Nanobody variants against a molybdopterin synthase sulfur carrier

The target is a bacterial molybdopterin synthase sulfur carrier subunit: MATVHLPSGLTQYTGGVETIDIDAARVPELIAALGHRFPQIAEQLGEMAVAIDGEIYQDPGYQLLRADSDVHLVPRIAGG

The starting nanobody, numbered sequentially along its chain, is: EVQLVESGGGLVQPGGSLRLSCAASGFSSIRDYIIGWVRRAPGKGEELVAYIIPYFNATWYADSVKGRFTISADISKNTAYLQMNSLRVEDTAVYYCARYTPVDHYTETVDYWGQGTLVTVSS

Backbone model:
């Protein structure tokens, strides 16, 4: 299961949960699972980038996740 | 009081290397911020080259520089670096260090800019 780290700006809507393990093969599945579990952040998740094992994807698409992937939800920074 | 001071620019031949530094002062640590490098070439707009989130040691690179440039941070020195290898004429630009709002804010707003350092790649 991938370990997902939530930014502090979202933890007020998750009841203080800062990390959660999600069983997902690709980023869209991980985002959908997070939104299902925490409906209050679902719309905000669509506006975020993800860092997967130290590499940031601003438009993650179908990026693969390993069973031990370390995922951070981070702000989207436009590249141009 | 917040300052970002770039250094390391200069004239280099194609295929050469340069290392840019961005020394931060006036805030406690770059660890808590997104730090980026933005370049502006003559007659062109701004291009975000790379950024780092030192807290997670996570990095992003524009496709134009991926594989050639490496961004890093030394939190103990409050300094970010951009190692530029295999430089090309199209990399010629003024390179600016930028501090974005803290990672827990959902905006792409630059809080502070450095004054820039010129990189010229020419034969």
């Amino acid at each position: 299961m991938a370990t997902v780290h939530l930014p502090s700006g979202l933890t007020q809507y998750t009841g203080g949960v800062e990390t959660i393990d999600i069983d997902a093969a690709r980023v869209p599945e991980l985002i959908a699972a997070l939104g299902h579990r925490f409906p209050q952040i679902a719309e905000q998740l669509g506006e975020m980038a993800v860092a997967i094992d130290g590499e940031i994807y601003q438009d993650p698409g179908y990026q693969l996740l390993r069973a031990d992937s370390d995922v951070h939800l981070v702000p989207r920074i436009a590249g141009g | 009081e917040v300052q970002l001071v770039e250094s390391g620019g200069g004239l280099v031949q194609p295929g050469g290397s340069l290392r840019l530094s961005c020394a931060a002062s006036g805030f406690s640590s770059i660890r808590d911020y997104i730090i980026g490098w933005v370049r502006r070439a003559p007659g062109k707009g701004e291009e975000l080259v790379a950024y780092i989130i030192p807290y997670f040691n996570a990095t992003w690179y524009a496709d134009s520089v991926k594989g050639r440039f490496t961004i890093s941070a030394d939190i103990s020195k409050n300094t970010a670096y951009l190692q530029m290898n295999s430089l090309r004429v199209e990399d010629t630009a003024v390179y600016y260090c930028a501090r974005y709002t803290p990672v827990d804010h959902y905006t792409e707003t630059v809080d502070y800019w450095g004054q820039g350092t010129l990189v010229t790649v020419s034969s």

All structures and binding effects here are computed predictions, with no experimental measurements behind them.

Trial 1 introduces Tyr51Leu/Ile53Met into the binder's CDR2, a pair expected to hurt binding. In the starting design, Tyr51 lies against target Ile56, Gln58 and Ile77 and hydrogen bonds to that glutamine, while binder Ile53 meets target Ile56 and Val74. The variant cannot be placed reliably on the target, so its contacts are unknown. The starting design remains the template, the best design so far on which each trial builds.

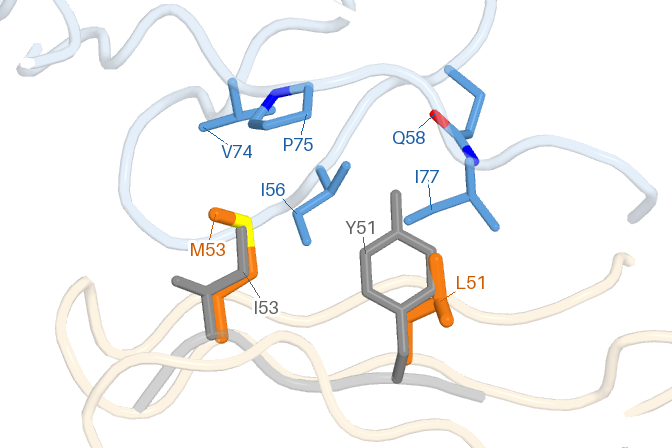
Tyr51Leu/Ile53Met beside target Ile56, Gln58, Val74 and Ile77, with old side chains in gray, new ones in orange and target residues in blue. Each close-up shows one of several predicted models, with close polar atoms joined by dashes; the text follows the consensus of the predictions, so the two can differ.

In trial 2, Ile34Trp/Phe56Thr is expected to hurt badly. Binder Ile34 in CDR1 rests on target Pro75 and Ile77, and binder Phe56 in CDR2 covers target His72 and Val74. No dependable pose emerges for the variant. Tryptophan may crowd the first site while threonine underfills the second, but their effects cannot be separated.

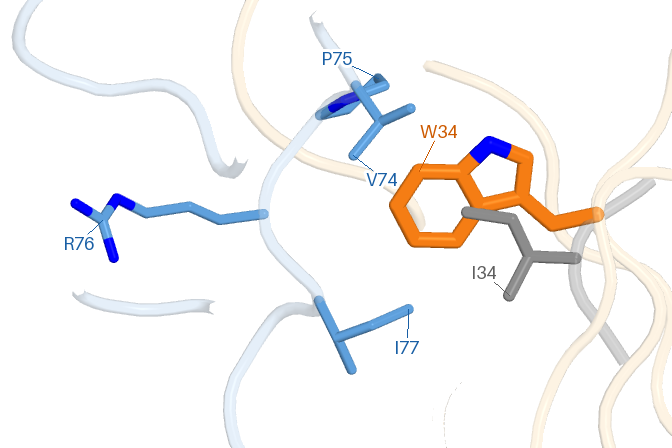
Ile34Trp with target Val74, Pro75, Arg76 and Ile77.

Trial 3 makes the single CDR3 mutation His105Tyr, which is expected to help. The histidine only grazes target Pro75, whereas tyrosine settles against Gly9 and Leu10 in a target helix. Nearby, binder Tyr106 gains contact with target Glu47 and a backbone hydrogen bond to target Arg76, and binder Glu108 reaches target Pro75. The larger ring seems to seat the whole loop better, and this variant becomes the template.

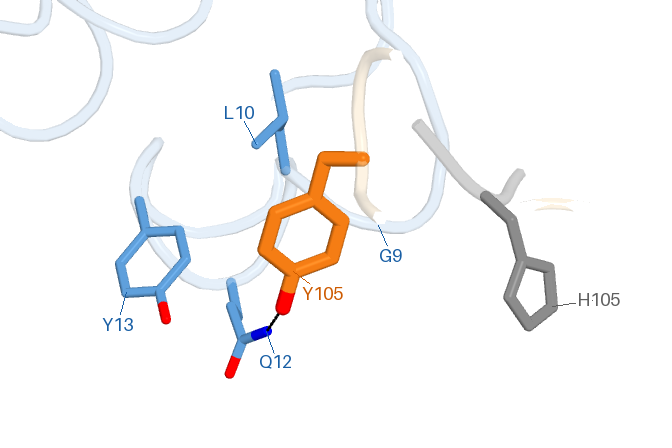
His105Tyr near target Gly9, Leu10, Gln12 and Tyr13, with the old binder overlaid on the new pose.

Tyr51Leu/Ala58Met, in trial 4, is expected to hurt a great deal. In the template, binder Tyr51 spans target Ile56, Gln58 and Ile77, and binder Ala58 sits against target Gly54 and Ile56. The new pose is too uncertain to read. Sharing Tyr51Leu with trial 1 casts suspicion on the leucine, although the methionine may add a cost of its own.

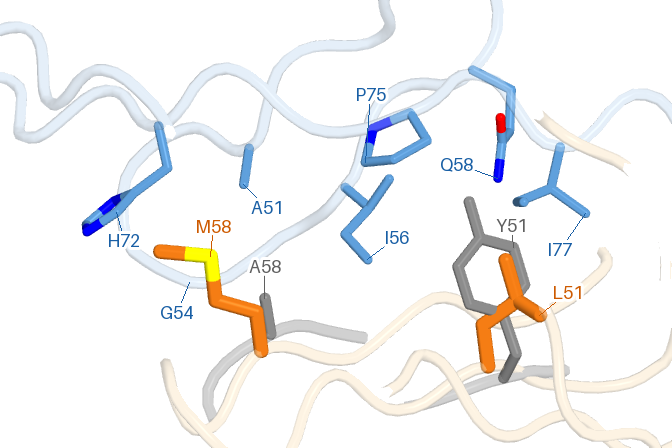
Tyr51Leu/Ala58Met among target Ala51, Gly54, Ile56, Gln58, His72 and Ile77.

Trial 5 tests Tyr106Asp, and it is expected to hurt. Binder Tyr106 lies across target Gln44, Glu47 and Met48 while its backbone bonds to target Arg76. Aspartate keeps no lasting contact. It is probably too short to cover this patch, and its negative charge may be unwelcome near target Glu47.

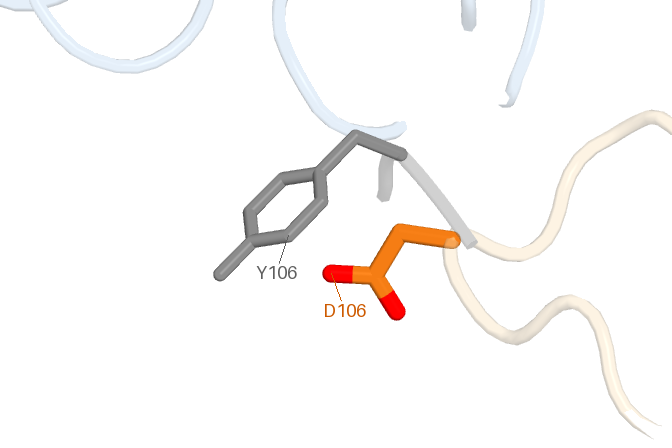
Tyr106Asp with the old binder overlaid on the new pose and no target residue near enough to draw.

Trial 6 combines Tyr55Arg/Ala58Leu in CDR2 and is expected to help. Binder residue 55 has no consistent contact as either tyrosine or arginine. Leu58 keeps alanine's contacts with target Gly54 and Ile56 and extends to Ala51 and His72 on the target's strands, although binder Phe56 loses target Val74. Fuller nonpolar packing by leucine is a plausible explanation, but the arginine could also contribute. Both mutations join the template.

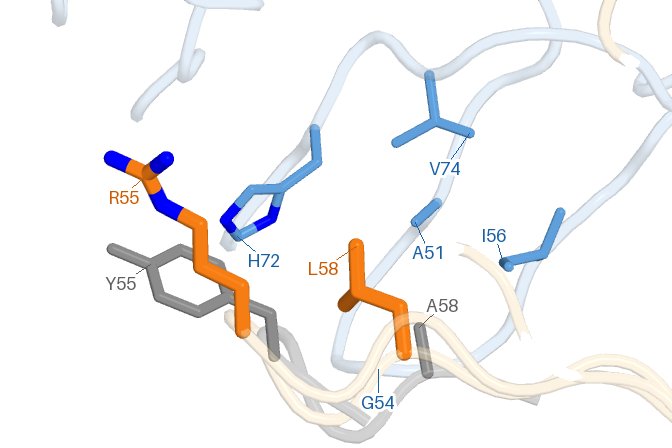
Tyr55Arg/Ala58Leu with target Ala51, Gly54, Ile56, His72 and Val74.

Tyr105Glu, the mutation in trial 7, is expected to hurt. In the current template, binder Tyr105 leans on target Gln44, and glutamate finds no stable partner. Binder Asp104 gains a hydrogen bond to target Ser8, and binder Tyr106 takes over from Glu108 against target Pro75. These adjustments apparently do not make up for replacing a ring with a charged group that prefers water.

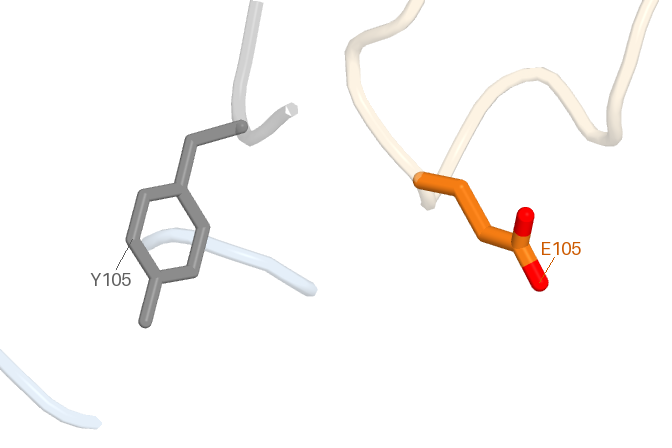
Tyr105Glu with the old binder overlaid on the new pose and no target residue within drawing range.

Trial 8 brings Asn57Gly/Glu108Gly, which is expected to hurt, though with some doubt. Binder residue 57 only brushes target Gly54 either way. Binder Glu108 contacts target Pro75 and forms backbone hydrogen bonds with target Arg76 and Ala78, of which glycine retains just the Arg76 bond. Binder Ile34 and Leu48 pick up target Pro75 and Gly79, respectively, but the glycines may leave the loops too flexible.

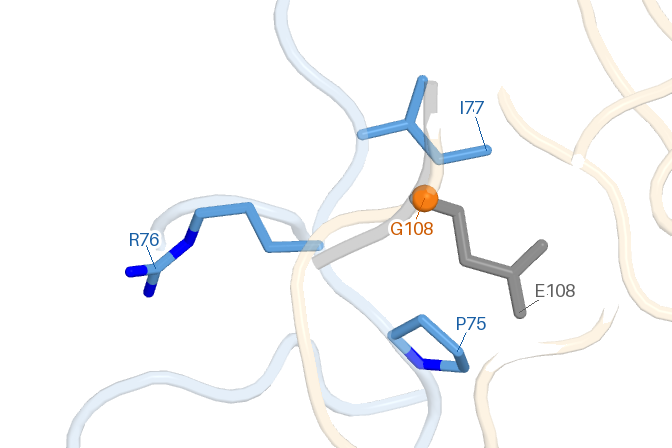
Glu108Gly alongside target Pro75, Arg76 and Ile77.

In trial 9, the CDR3 pair Tyr105Phe/Thr107Tyr is expected to hurt. Binder Tyr105's contact with target Gln44 gives way to faint touches on target Pro7, Gly9, Met48 and Pro75. Binder Thr107 rests on target Ala78, whereas Tyr107 merely skims Pro75, and binder Tyr106 loses target Glu47. The missing hydroxyl at 105, the added bulk at 107 or both could be responsible.

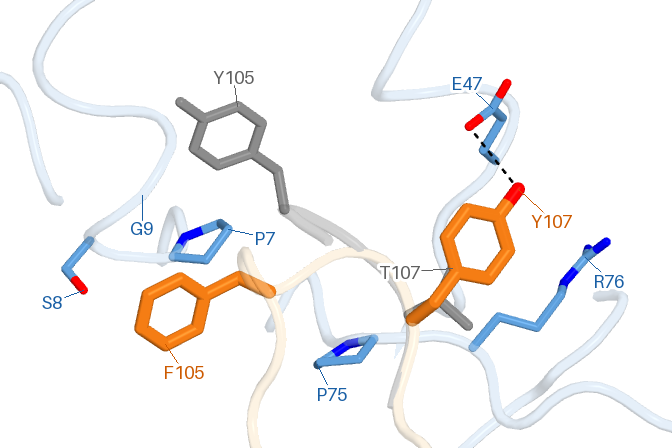
Tyr105Phe/Thr107Tyr near target Pro7, Gly9, Glu47 and Pro75, with the old binder overlaid on the new pose.

Trial 10, Tyr51Ile/Asn57Asp, is expected to make little difference. Binder Ile51 keeps target Ile56 but gives up Gln58 and Ile77, while binder residue 57 still hardly reaches target Gly54. Framework Leu48 also loses target Ile77. Meanwhile, binder Tyr105 gains contact with target Ile41 and a hydrogen bond to target Gln44, which may offset the losses. The template stays as it is.

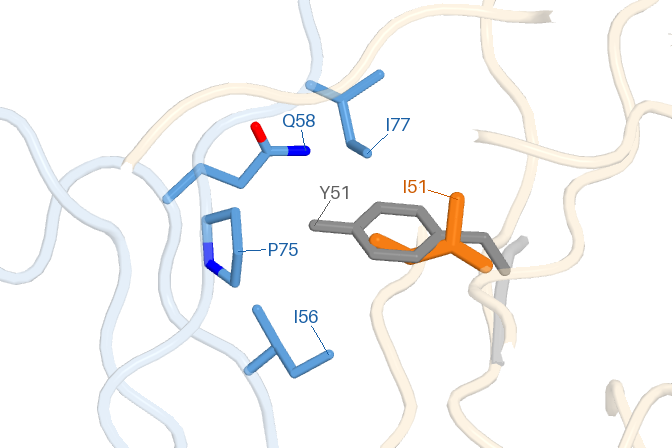
Tyr51Ile facing target Ile56, Gln58, Pro75 and Ile77.

With Tyr51Glu/Glu108Ile, trial 11 is expected to hurt severely. The template uses Tyr51 against target Ile56, Gln58 and Ile77, and Glu108 along target Pro75, Arg76 and Ala78. The variant has no trustworthy pose to compare. Burying a carboxylate between isoleucines would be costly, and a branched side chain at 108 might disturb the backbone pairing.

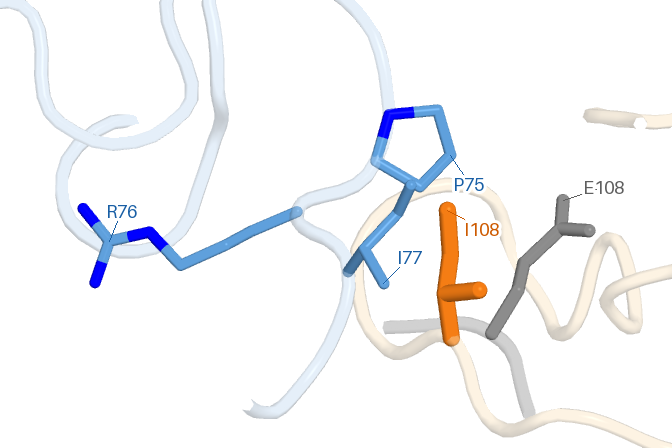
Glu108Ile next to target Pro75, Arg76 and Ile77.

Trial 12 makes Tyr105Lys/Thr109Val, expected to hurt by a wide margin. Binder residue 105 loses target Gln44, residue 109 loses its light touch on target Ala78, and neither finds a steady alternative. Binder Tyr106 does gain target Leu10. Together with trial 7, this suggests that charge of either sign suits position 105 poorly, though the contacts do not explain the size of the drop.

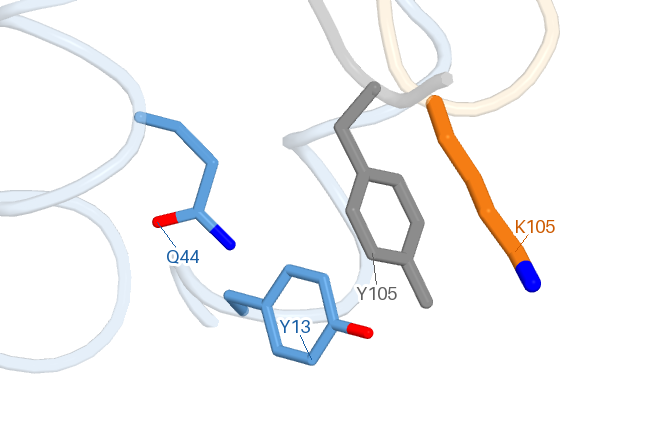
Tyr105Lys with target Tyr13 and Gln44.

Tyr51Ile/Tyr105Leu, in trial 13, is expected neither to help nor to hurt. Binder Ile51 holds target Ile56 and Ile77 without reaching Gln58, and binder Leu105 trades target Gln44 for a glancing contact with Pro75. The thinner contacts do not explain the even result, but evidently neither tyrosine is indispensable in this combination. The template keeps both tyrosines.

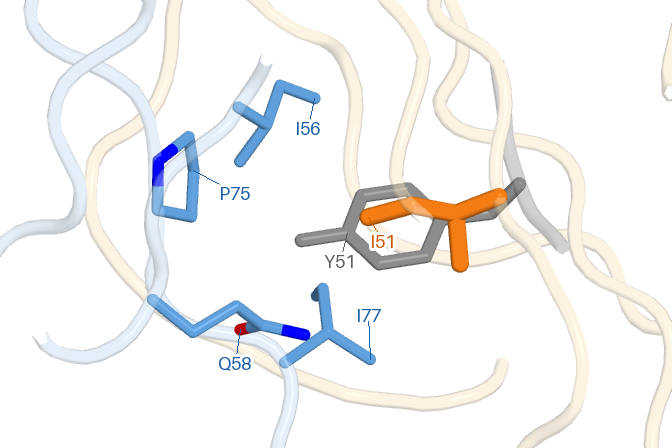
Tyr51Ile beside target Ile56, Gln58, Pro75 and Ile77.

Trial 14 changes CDR2 with Phe56Val/Thr59Ala and is expected to hurt greatly. Binder Val56 still meets target His72, as phenylalanine does. However, binder Thr59's backbone hydrogen bonds to target Gly54 and Ile56 fade to slight contact with alanine. Binder Tyr106 loses target Glu47, and target Pro75 loses binder Glu108 while gaining Ile34. Alanine has the same backbone groups, so the lost bonds suggest that threonine, which favors extended strands, or the nearby phenylalanine holds this segment in position.

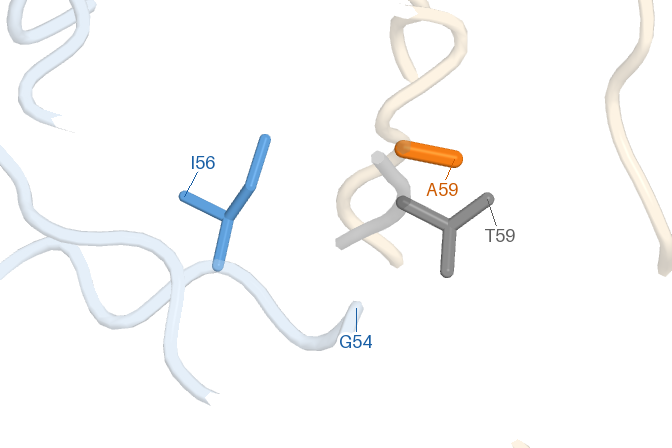
Thr59Ala opposite target Gly54 and Ile56.

In trial 15, Tyr51Arg/Asn57Arg is expected to hurt heavily. Binder Asn57 scarcely meets target Gly54, whereas Tyr51 engages target Ile56, Gln58 and Ile77. The variant's placement is unreliable. As in trial 11, a charge facing a largely nonpolar patch is a reasonable suspect, but again a second mutation clouds the comparison.

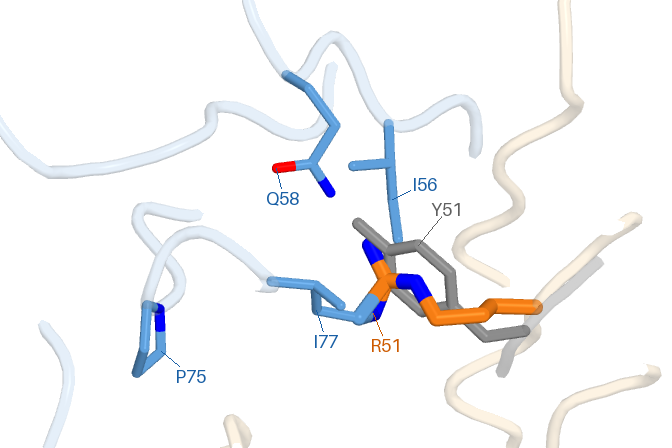
Tyr51Arg with target Ile56, Gln58, Pro75 and Ile77.

Trial 16 puts Thr107Met/Glu108Ala into CDR3, a change expected to help. Binder Met107 rests on target Ala78 as threonine does. Ala108 gives up target Pro75 but preserves the backbone hydrogen bonds to target Arg76 and Ala78, so these do not require the glutamate side chain. Binder Tyr105 adds target Gly9 and Ile41, while Tyr106 loses target Glu47. The pair may let the loop settle better against the target's helices, and both mutations enter the template.

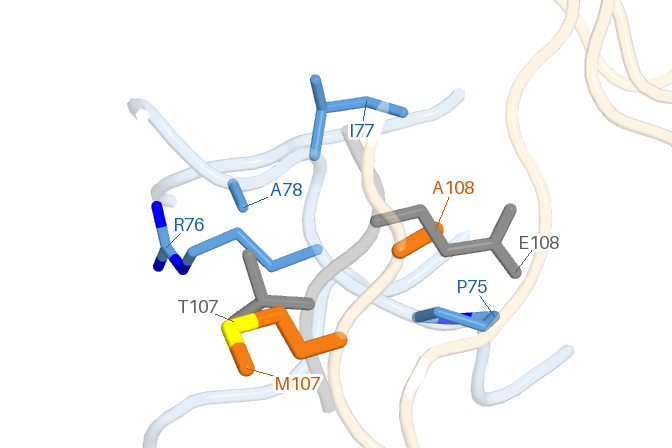
Thr107Met/Glu108Ala along target Pro75, Arg76, Ile77 and Ala78.

Val103Ser/Thr109Glu, in trial 17, is expected to leave binding about the same. Binder residue 103 has no persistent contact before or after, and residue 109 only grazes target Ala78 in both forms. Binder Pro102 gains target Pro75, but the mutated positions seem too peripheral to matter much. The template is unchanged.

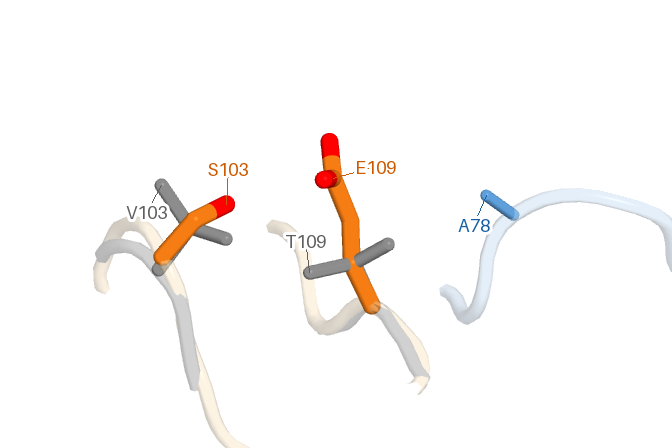
Val103Ser/Thr109Glu with target Ala78.

The best design overall comes from trial 16. It carries Tyr55Arg/Ala58Leu/His105Tyr/Thr107Met/Glu108Ala, has a confidently modelled interface and is predicted to bind far better than the start.

Its sequence is: EVQLVESGGGLVQPGGSLRLSCAASGFSSIRDYIIGWVRRAPGKGEELVAYIIPRFNLTWYADSVKGRFTISADISKNTAYLQMNSLRVEDTAVYYCARYTPVDYYMATVDYWGQGTLVTVSS

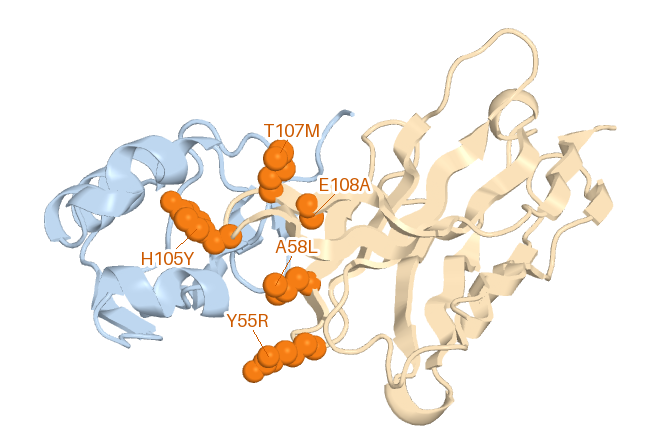
The whole final complex, with the target in pale blue, the binder in pale orange and side chains that differ from the start as orange spheres.

For this target, the predictions favor two stretches of backbone pairing surrounded by nonpolar and aromatic side chains. In CDR2, binder Thr59 pairs with target Gly54 and Ile56, while binder Ile53, Phe56, Leu58 and Trp60 cover the neighboring strands. Binder position 51 does best with tyrosine or isoleucine, since every pair placing leucine, glutamate or arginine there fares worse. Binder Ile34, Leu48, Tyr51 and Tyr100 gather around target Ile77, and framework Lys66 adds a salt bridge to target Glu55.

In CDR3, the favored arrangement pairs the backbones of binder Tyr106 and Ala108 with the target's Arg76 to Ala78 stretch, with Met107 between them. Tyrosines at 105 and 106 reach the target's helices and Met48, although leucine at 105 is tolerated alongside Ile51. The predictions argue against charge at binder positions 51 and 105, aspartate at 106, shrinking Phe56 together with Thr59Ala or Ile34Trp, and, less certainly, glycines at both 57 and 108.